Mutating an antibody Fv against a bacterial glycosyltransferase

The target is a glycosyltransferase from Eubacteriales, possibly just one domain of it. The site centers on a helix bearing Asp78, Leu81, Asp82 and Ser85 in the sequence below.

Target: MNKEIAMIIDIPFNTPTNPFWPGFEHASEYDNSRKNSQTKKWIDYRIDIFMKYTALSLINQTNQNFKCVVRYTKETEDLILDALSKYKNIPNNIIFTSDGDKYIEDAITDYKYIYHIRIDSDNMFSKDFIENLYQ

Starting Fv: VH: EVQLVESGGGLVQPGGSLRLSCAASGFTGNLSTIHWVRQAPGKGLEWVASIFPYNESTSYADSVKGRFTISADTSKNTAYLQMNSLRAEDTAVYYCARDDPIELDGTTYNATAYWGQGTLVTVSS VL: DIQMTQSPSSLSASVGDRVTITCRASQSVDDGSVAWYQQKPGKAPKLLIYSDTNLYSGVPSRFSGSRSGTDFTLTISSLQPEDFATYYCQQRLTARRFTFGQGTKVELK

Structure prediction before any mutation:
């Protein structure tokens, strides 16, 4: 039996962004920003921020019928996992992965409609955010 | 109470295989990192392998890499150590251990607080 | 990999003595990466100290851990009869990778 709606929240944590994004005037600025996001110091800090604010606001949603995919670079997997190992629980619907495209492809299989929403890793959401997406 | 129980040890010839199991009970949550640590007779502790069940990420000591495989079945709260191409120097008591994330003054620490009783593996002709 | 060198390899002491065991890391290590364990014959190791200095729940307050640079120290302020055992330091390189010191046996004098 096919499921109705797949709700995907897609978060690029430290994966590449478009080098011509408005925040980068030159390729060297993009390269430096990318290098910083691959370091232990940056990852530890940004995982703490993500878990404290963004993940907490998702955990507190009145509607939990969604998959939040948090994308990281394969090269930094050990650093990401070290940061995550400090948490007793990570909700089943918040998924850190180095292959977000593969995960999403599998997760949307057999769904009739796909809602795919890109969000930054430092956002917070009201408790009704997901519920309002379902109307 | 919380428990870790190892099983599967025994006598095996060089080149043989054994599979160890580590069954966990009484724990809340199932994402703690699981370790295998061995101790040869009269010797010290040696880390062997670890798995973080969240994404089944593994790490191995150089002495066992390519011969041993750690795995976990979170639905059964059980970890495994598949040991292939066994050598005499693999003879040891094998302990299963599990991390406990401890919160102290707003900071969380990983502590390897839980240990099983060990299971003996003897590799001998 | 980081090597943890424990000293002494063994010592003899009397009940009531102050006992100090040292572990030296072969290179700089992250803050909070060192733990200490007690092991008695035929038993599994028991955690004493985690994150360099923190006393694990249920461990007597006579045990303490400290750090100075790459030197890590376990101290037993007043040795008790149940403290005769082998002690190990452990350095956690990552969440899934660690090394042990070679151990220090504390024996009754």
């Amino acid at each position: 039996m096919n499921k109705e709606i797949a709700m995907i929240i897609d978060i690029p944590f430290n994966t590449p962004t478009n080098p011509f994004w408005p925040g980068f005037e030159h390729a060297s600025e993009y390269d430096n920003s990318r290098k910083n996001s691959q370091t232990k110091k940056w990852i530890d800090y940004r995982i703490d921020i993500f878990m404290k604010y963004t993940a907490l606001s998702l955990i507190n949603q009145t509607n939990q019928n969604f998959k939040c995919v948090v994308r990281y670079t394969k090269e930094t997997e050990d650093l990401i996992l070290d940061a995550l190992s400090k948490y007793k629980n990570i909700p089943n619907n918040i998924i850190f992965t180095s292959d977000g495209d593969k995960y999403i492809e599998d997760a949307i299989t057999d769904y009739k409609y796909i809602y795919h929403i890109r969000i930054d890793s430092d956002n917070m959401f009201s408790k009704d955010f997901i519920e309002n997406l379902y109307q | 109470e919380v428990q870790l129980v190892e099983s599967g040890g025994g006598l095996v010839q060089p080149g043989g295989s054994l599979r160890l199991s580590c069954a966990a009970s009484g724990f809340t949550g199932n994402l703690s990192t699981i370790h295998w640590v061995r101790q040869a007779p009269g010797k010290g502790l040696e880390w062997v392998a670890s798995i973080f069940p969240y994404n089944e990420s593994t790490s191995y000591a150089d002495s066992v890499k390519g011969r041993f495989t750690i795995s976990a079945d979170t639905s059964k709260n059980t970890a495994y150590l598949q040991m292939n191409s066994l050598r005499a120097e693999d003879t040891a008591v094998y302990y299963c251990a599990r991390d406990d994330p401890i919160e102290l003054d707003g900071t969380t620490y990983n502590a390897t607080a839980y240990w099983g009783q060990g299971t003996l593996v003897t590799v001998s002709s | 990999d980081i090597q943890m060198t424990q000293s002494p390899s063994s010592l003899s002491a009397s009940v009531g003595d102050r006992v100090t065991i040292t572990c030296r890391a072969s290179q700089s290590v992250d803050d909070g990466s060192v733990a200490w364990y007690q092991q008695k014959p035929g038993k599994a190791p028991k955690l004493l100290i985690y994150s360099d200095t923190n006393l694990y729940s249920g461990v007597p307050s006579r045990f303490s851990g400290s750090r100075s640079g790459t030197d890590f120290t376990l101290t037993i302020s007043s040795l008790q009869p149940e403290d005769f055992a082998t002690y190990y330091c452990q350095q956690r390189l990552t969440a899934r990778r660690f090394t042990f010191g070679q151990g220090t046996k504390v024996e009754l004098k």

Past the helix, a target loop spanning Tyr87 to Ile90 leads into a strand containing Ile94 to Phe96. All structures and outcomes here come from computation, not measurement. Numbering is sequential along each chain. Each trial modifies the reference, the best design so far, which is initially the starting Fv.

1. Problem: Does heavy-chain p.Leu31Pro impair predicted binding? Solution: Yes, severely, and it is discarded. In CDR-H1, Leu31 rests against target Asn89 and Ile90. The variant has no reliable pose, but proline plausibly shortens that reach and constrains the backbone.

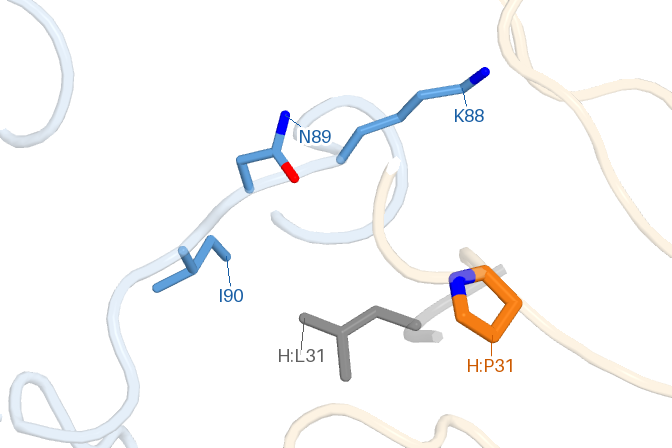
Heavy-chain p.Leu31Pro near target Lys88, Asn89 and Ile90, with the old side chain gray, the new orange and target residues blue. In every panel, a dashed line is a polar contact in that particular model; the text follows the consensus of the predictions, so the two can differ.

2. Problem: With heavy-chain p.Thr28Asp and p.Ser57Ala, does the Fv retain less predicted affinity than the reference? Solution: No, it holds more, and both are kept. Thr28 in CDR-H1 has no stable contact, whereas Asp28 forms a salt bridge with target Lys88. CDR-H2 position 57 only grazes target Leu81 either way. Charge pairing is the likelier explanation, though neither mutation is tested alone.

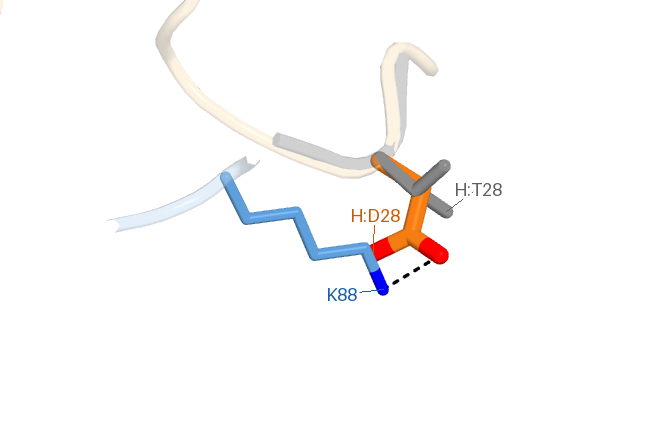
Heavy-chain p.Thr28Asp beside target Lys88.

3. Problem: What do heavy-chain p.Tyr54Phe and p.Asn110Gly do to predicted affinity? Solution: They lower it sharply and are dropped. Tyr54 in CDR-H2 contacts target Ile90 and Phe96 and hydrogen-bonds to the Phe96 backbone; Asn110 in CDR-H3 hydrogen-bonds to target Ser85. Both replacements remove polar groups, and no dependable pose emerges. Either loss could be responsible.

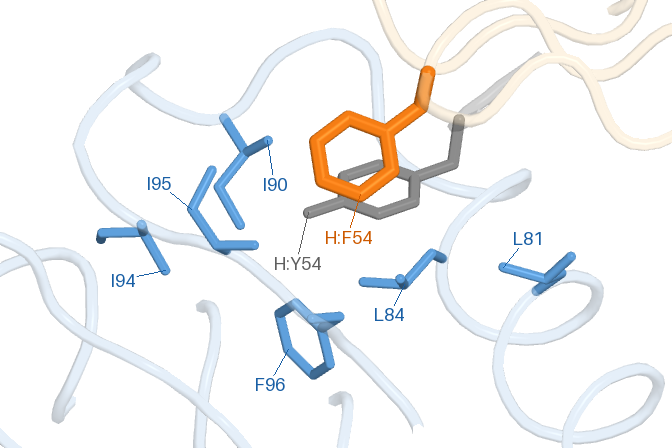
Heavy-chain p.Tyr54Phe amid target Leu84, Ile90, Ile94 and Phe96.

4. Problem: Do heavy-chain p.Ser32Thr and light-chain p.Asp30Asn compromise predicted binding? Solution: No, it is about the same, so the reference stands. Thr32 gains packing against target Lys88 that serine lacked, but heavy-chain Leu31 loses its own contact there, perhaps an even exchange. In CDR-L1, Asn30 gives up aspartate's marginal touch on target Lys40.

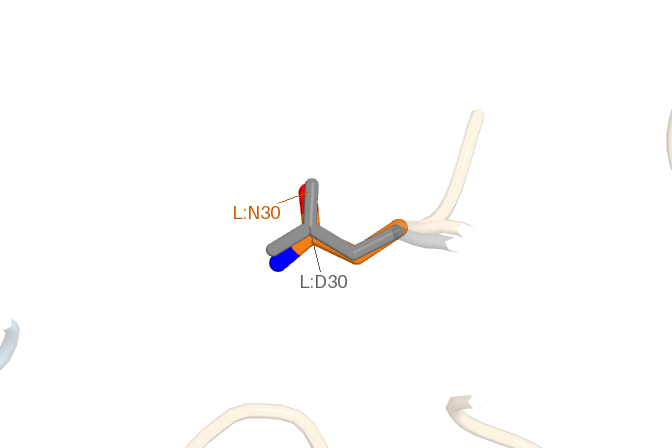
Light-chain p.Asp30Asn, with no target residue near enough to draw.

5. Problem: Is heavy-chain p.Asp99His predicted to impair binding? Solution: No, binding is left essentially intact, and the reference stays. Asp99 in CDR-H3 has no lasting target contact, while His99 hydrogen-bonds to the backbone of target Ser85. An added hydrogen bond need not help, possibly because it replaces one to water.

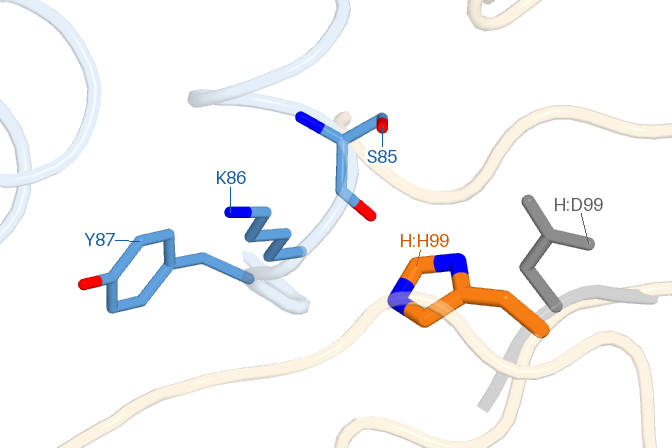
Heavy-chain p.Asp99His near target Ser85, Lys86 and Tyr87.

6. Problem: Does the variant with heavy-chain p.Leu31Arg and light-chain p.Leu93Phe retain less predicted affinity? Solution: Yes, it retains less and is set aside. Leu31 lies along target Tyr87 to Ile90, whereas Arg31 merely brushes Ser85 to Lys88. In CDR-L3, Phe93 makes new contacts with target Lys40, Leu79 and Asp82, and heavy-chain Glu103 gains a salt bridge to target Lys52. Losing leucine's fit may outweigh these gains, though the mutations are not separated.

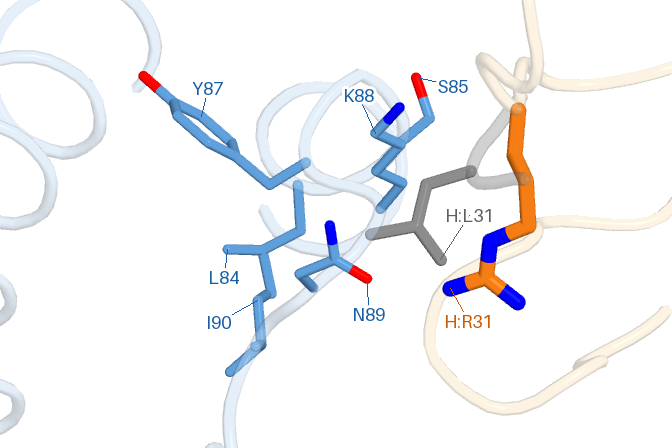
Heavy-chain p.Leu31Arg beside target Tyr87, Lys88, Asn89 and Ile90.

7. Problem: What does heavy-chain p.Asn110Glu do to predicted affinity? Solution: It lowers it greatly and is rejected. Asn110 hydrogen-bonds to target Ser85, and the variant cannot be placed with confidence. Glutamate is longer, cannot donate a side-chain hydrogen bond and may be repelled by target Asp82. Together with trial 3, this suggests a need for a compact, neutral, polar residue.

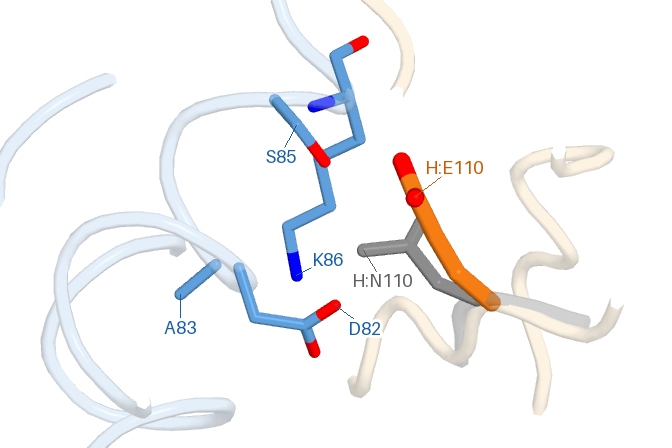
Heavy-chain p.Asn110Glu near target Asp82, Ser85 and Lys86.

8. Problem: Do light-chain p.Arg92Lys and p.Arg96Tyr compromise predicted binding? Solution: Yes, badly, and neither is kept. In CDR-L3, Arg92 has no regular target contact, while Arg96 forms a salt bridge with target Asp78. No trustworthy pose remains. Tyrosine may suit this acidic patch poorly, or Arg92 may support the loop's shape.

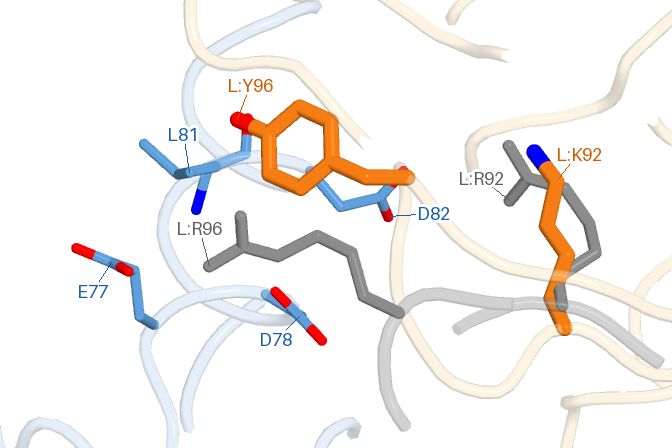
Light-chain p.Arg96Tyr and p.Arg92Lys, with target Glu77, Asp78, Leu81 and Asp82.

9. Problem: Do heavy-chain p.Gly29Asn and p.Tyr54Gln impair predicted binding? Solution: No, they improve it and enter the reference. Asn29 packs against target Lys88, which glycine scarcely reached. Gln54 keeps contact with target Ile90, trades Phe96 packing for Ile95, and hydrogen-bonds to the backbone of Ile94 instead of Phe96. Heavy-chain Asn55 leaves target Leu81 to hydrogen-bond with Tyr72 and the Phe96 backbone, while heavy-chain Asn30 gains contact with target Asn89. A slimmer residue at 54 may let CDR-H2 settle against the strand.

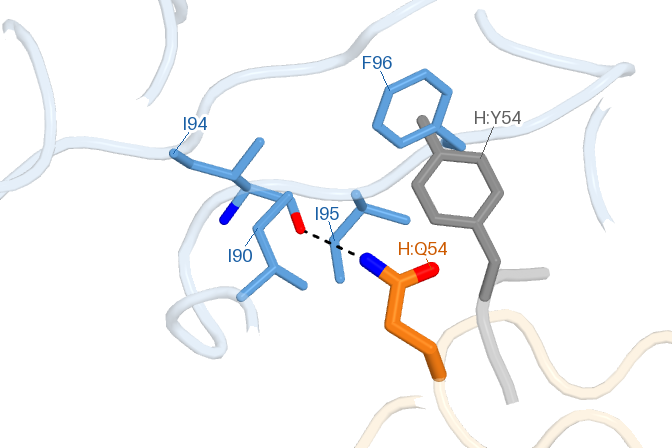
Heavy-chain p.Tyr54Gln beside target Ile90, Ile94, Ile95 and Phe96.

10. Problem: Does the heavy-chain p.Pro53Leu variant retain less predicted affinity? Solution: No, it holds more and becomes the reference. Neither residue makes steady contact with the target, so contacts do not explain the gain. Removing proline might relax the CDR-H2 backbone.

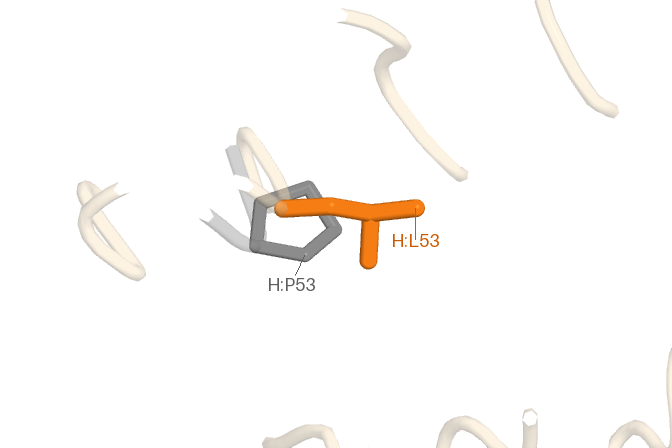
Heavy-chain p.Pro53Leu, with no target residue within drawing range.

11. Problem: What does heavy-chain p.Asn29Pro do to predicted affinity? Solution: It leaves it roughly unchanged and is not adopted. Proline lies against target Lys88 as asparagine does, although heavy-chain Asp28 loses its backbone hydrogen bond to target Asn89. The side-chain amide at 29 thus seems dispensable.

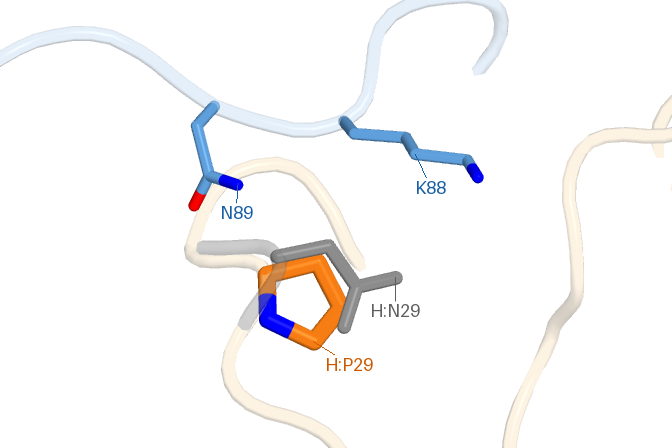
Heavy-chain p.Asn29Pro near target Lys88 and Asn89.

12. Problem: Does heavy-chain p.Gln54Tyr compromise predicted binding? Solution: Yes, so glutamine stays. In this background both residues hydrogen-bond to the backbone of target Ile94 and Phe96, but tyrosine loses the Ile95 contact. Heavy-chain Asn55 also loses its bond to Phe96, and light-chain Arg96 its salt bridge to target Glu77. This reversal isolates glutamine's advantage, which may lie in leaving its neighbors better placed.

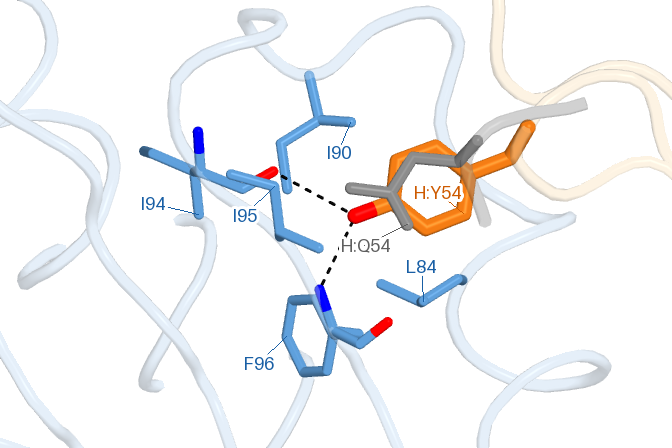
Heavy-chain p.Gln54Tyr near target Ile90, Ile94, Ile95 and Phe96.

13. Problem: Do heavy-chain p.Asp28Tyr and p.Pro101Ala impair predicted binding? Solution: No, it is much the same, and the reference holds. Tyr28 forfeits the salt bridge to target Lys88 and the hydrogen bond to Asn89. In CDR-H3, Ala101 still contacts target Lys86 and exchanges proline's packing on Lys88 for a backbone hydrogen bond. Heavy-chain Asp100 now pairs with Lys88, and heavy-chain Leu31 reaches target Leu84, plausibly compensating.

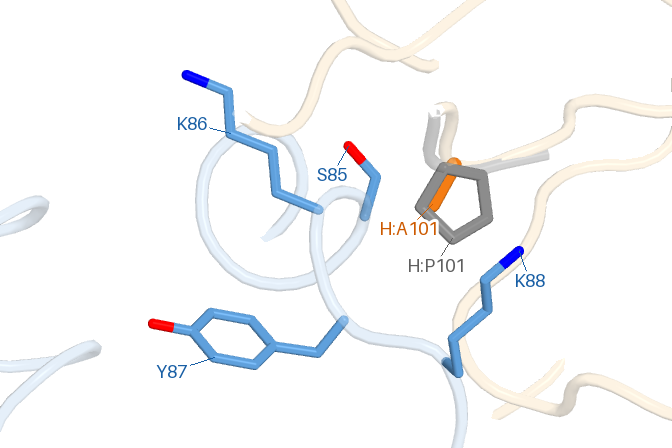
Heavy-chain p.Pro101Ala beside target Lys86 and Lys88.

14. Problem: With light-chain p.Thr94Arg and p.Arg96Asn, does the Fv retain less predicted affinity? Solution: No, it retains about the same, and neither is carried forward. Asn96 touches target Asp78 but lacks arginine's salt bridges to Glu77 and Asp78 and its Leu81 contact. Arg94 keeps threonine's Asp78 contact and adds Leu79. Light-chain Ala95 loses its hydrogen bond to target Asp82, while heavy-chain Leu31 and light-chain Asp30 gain contacts. Arg96 is replaceable here, perhaps because Arg94 keeps a positive charge nearby.

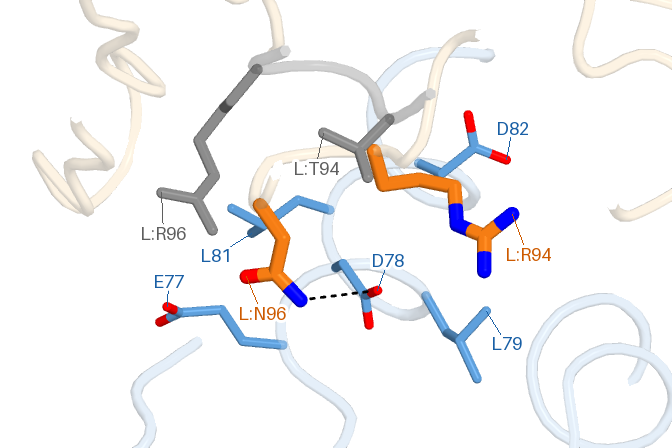
Light-chain p.Thr94Arg and p.Arg96Asn near target Glu77, Asp78, Leu79 and Leu81.

The best design comes from trial 10 and carries heavy-chain p.Thr28Asp, p.Gly29Asn, p.Pro53Leu, p.Tyr54Gln and p.Ser57Ala. Its interface is confidently modelled, and its predicted binding is far better than the starting Fv's.

Final Fv: VH: EVQLVESGGGLVQPGGSLRLSCAASGFDNNLSTIHWVRQAPGKGLEWVASIFLQNEATSYADSVKGRFTISADTSKNTAYLQMNSLRAEDTAVYYCARDDPIELDGTTYNATAYWGQGTLVTVSS VL: DIQMTQSPSSLSASVGDRVTITCRASQSVDDGSVAWYQQKPGKAPKLLIYSDTNLYSGVPSRFSGSRSGTDFTLTISSLQPEDFATYYCQQRLTARRFTFGQGTKVELK

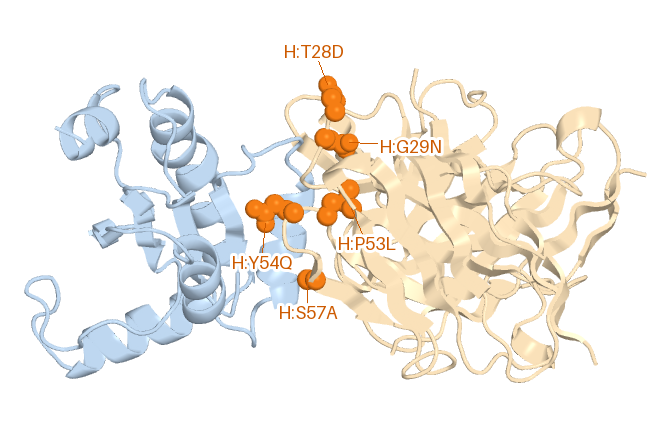
The final complex, with the target pale blue, the binder pale orange and side chains that differ from the start as orange spheres.

What does this target want from a binder? Along its Tyr87 to Ile90 loop, the predictions favor hydrophobic leucine at heavy-chain 31 and an acidic partner for target Lys88, such as heavy-chain Asp28. At the strand, they favor the hydrogen-bonding amides of heavy-chain Gln54 and Asn55, with leucine preferred to proline at 53. At the helix, they favor neutral heavy-chain Asn110 for target Ser85 and, tentatively, a CDR-L3 arginine near target Glu77 and Asp78. Heavy-chain Phe52, never varied, covers target Leu81 and Leu84.

The predictions argue against heavy-chain Pro31, Glu110 and a return to Tyr54. Heavy-chain Arg31, Phe54 and Gly110, and light-chain Lys92, Phe93 and Tyr96, fare poorly only as members of pairs, so their individual effects remain uncertain. Extra contacts alone do not ensure better predicted binding.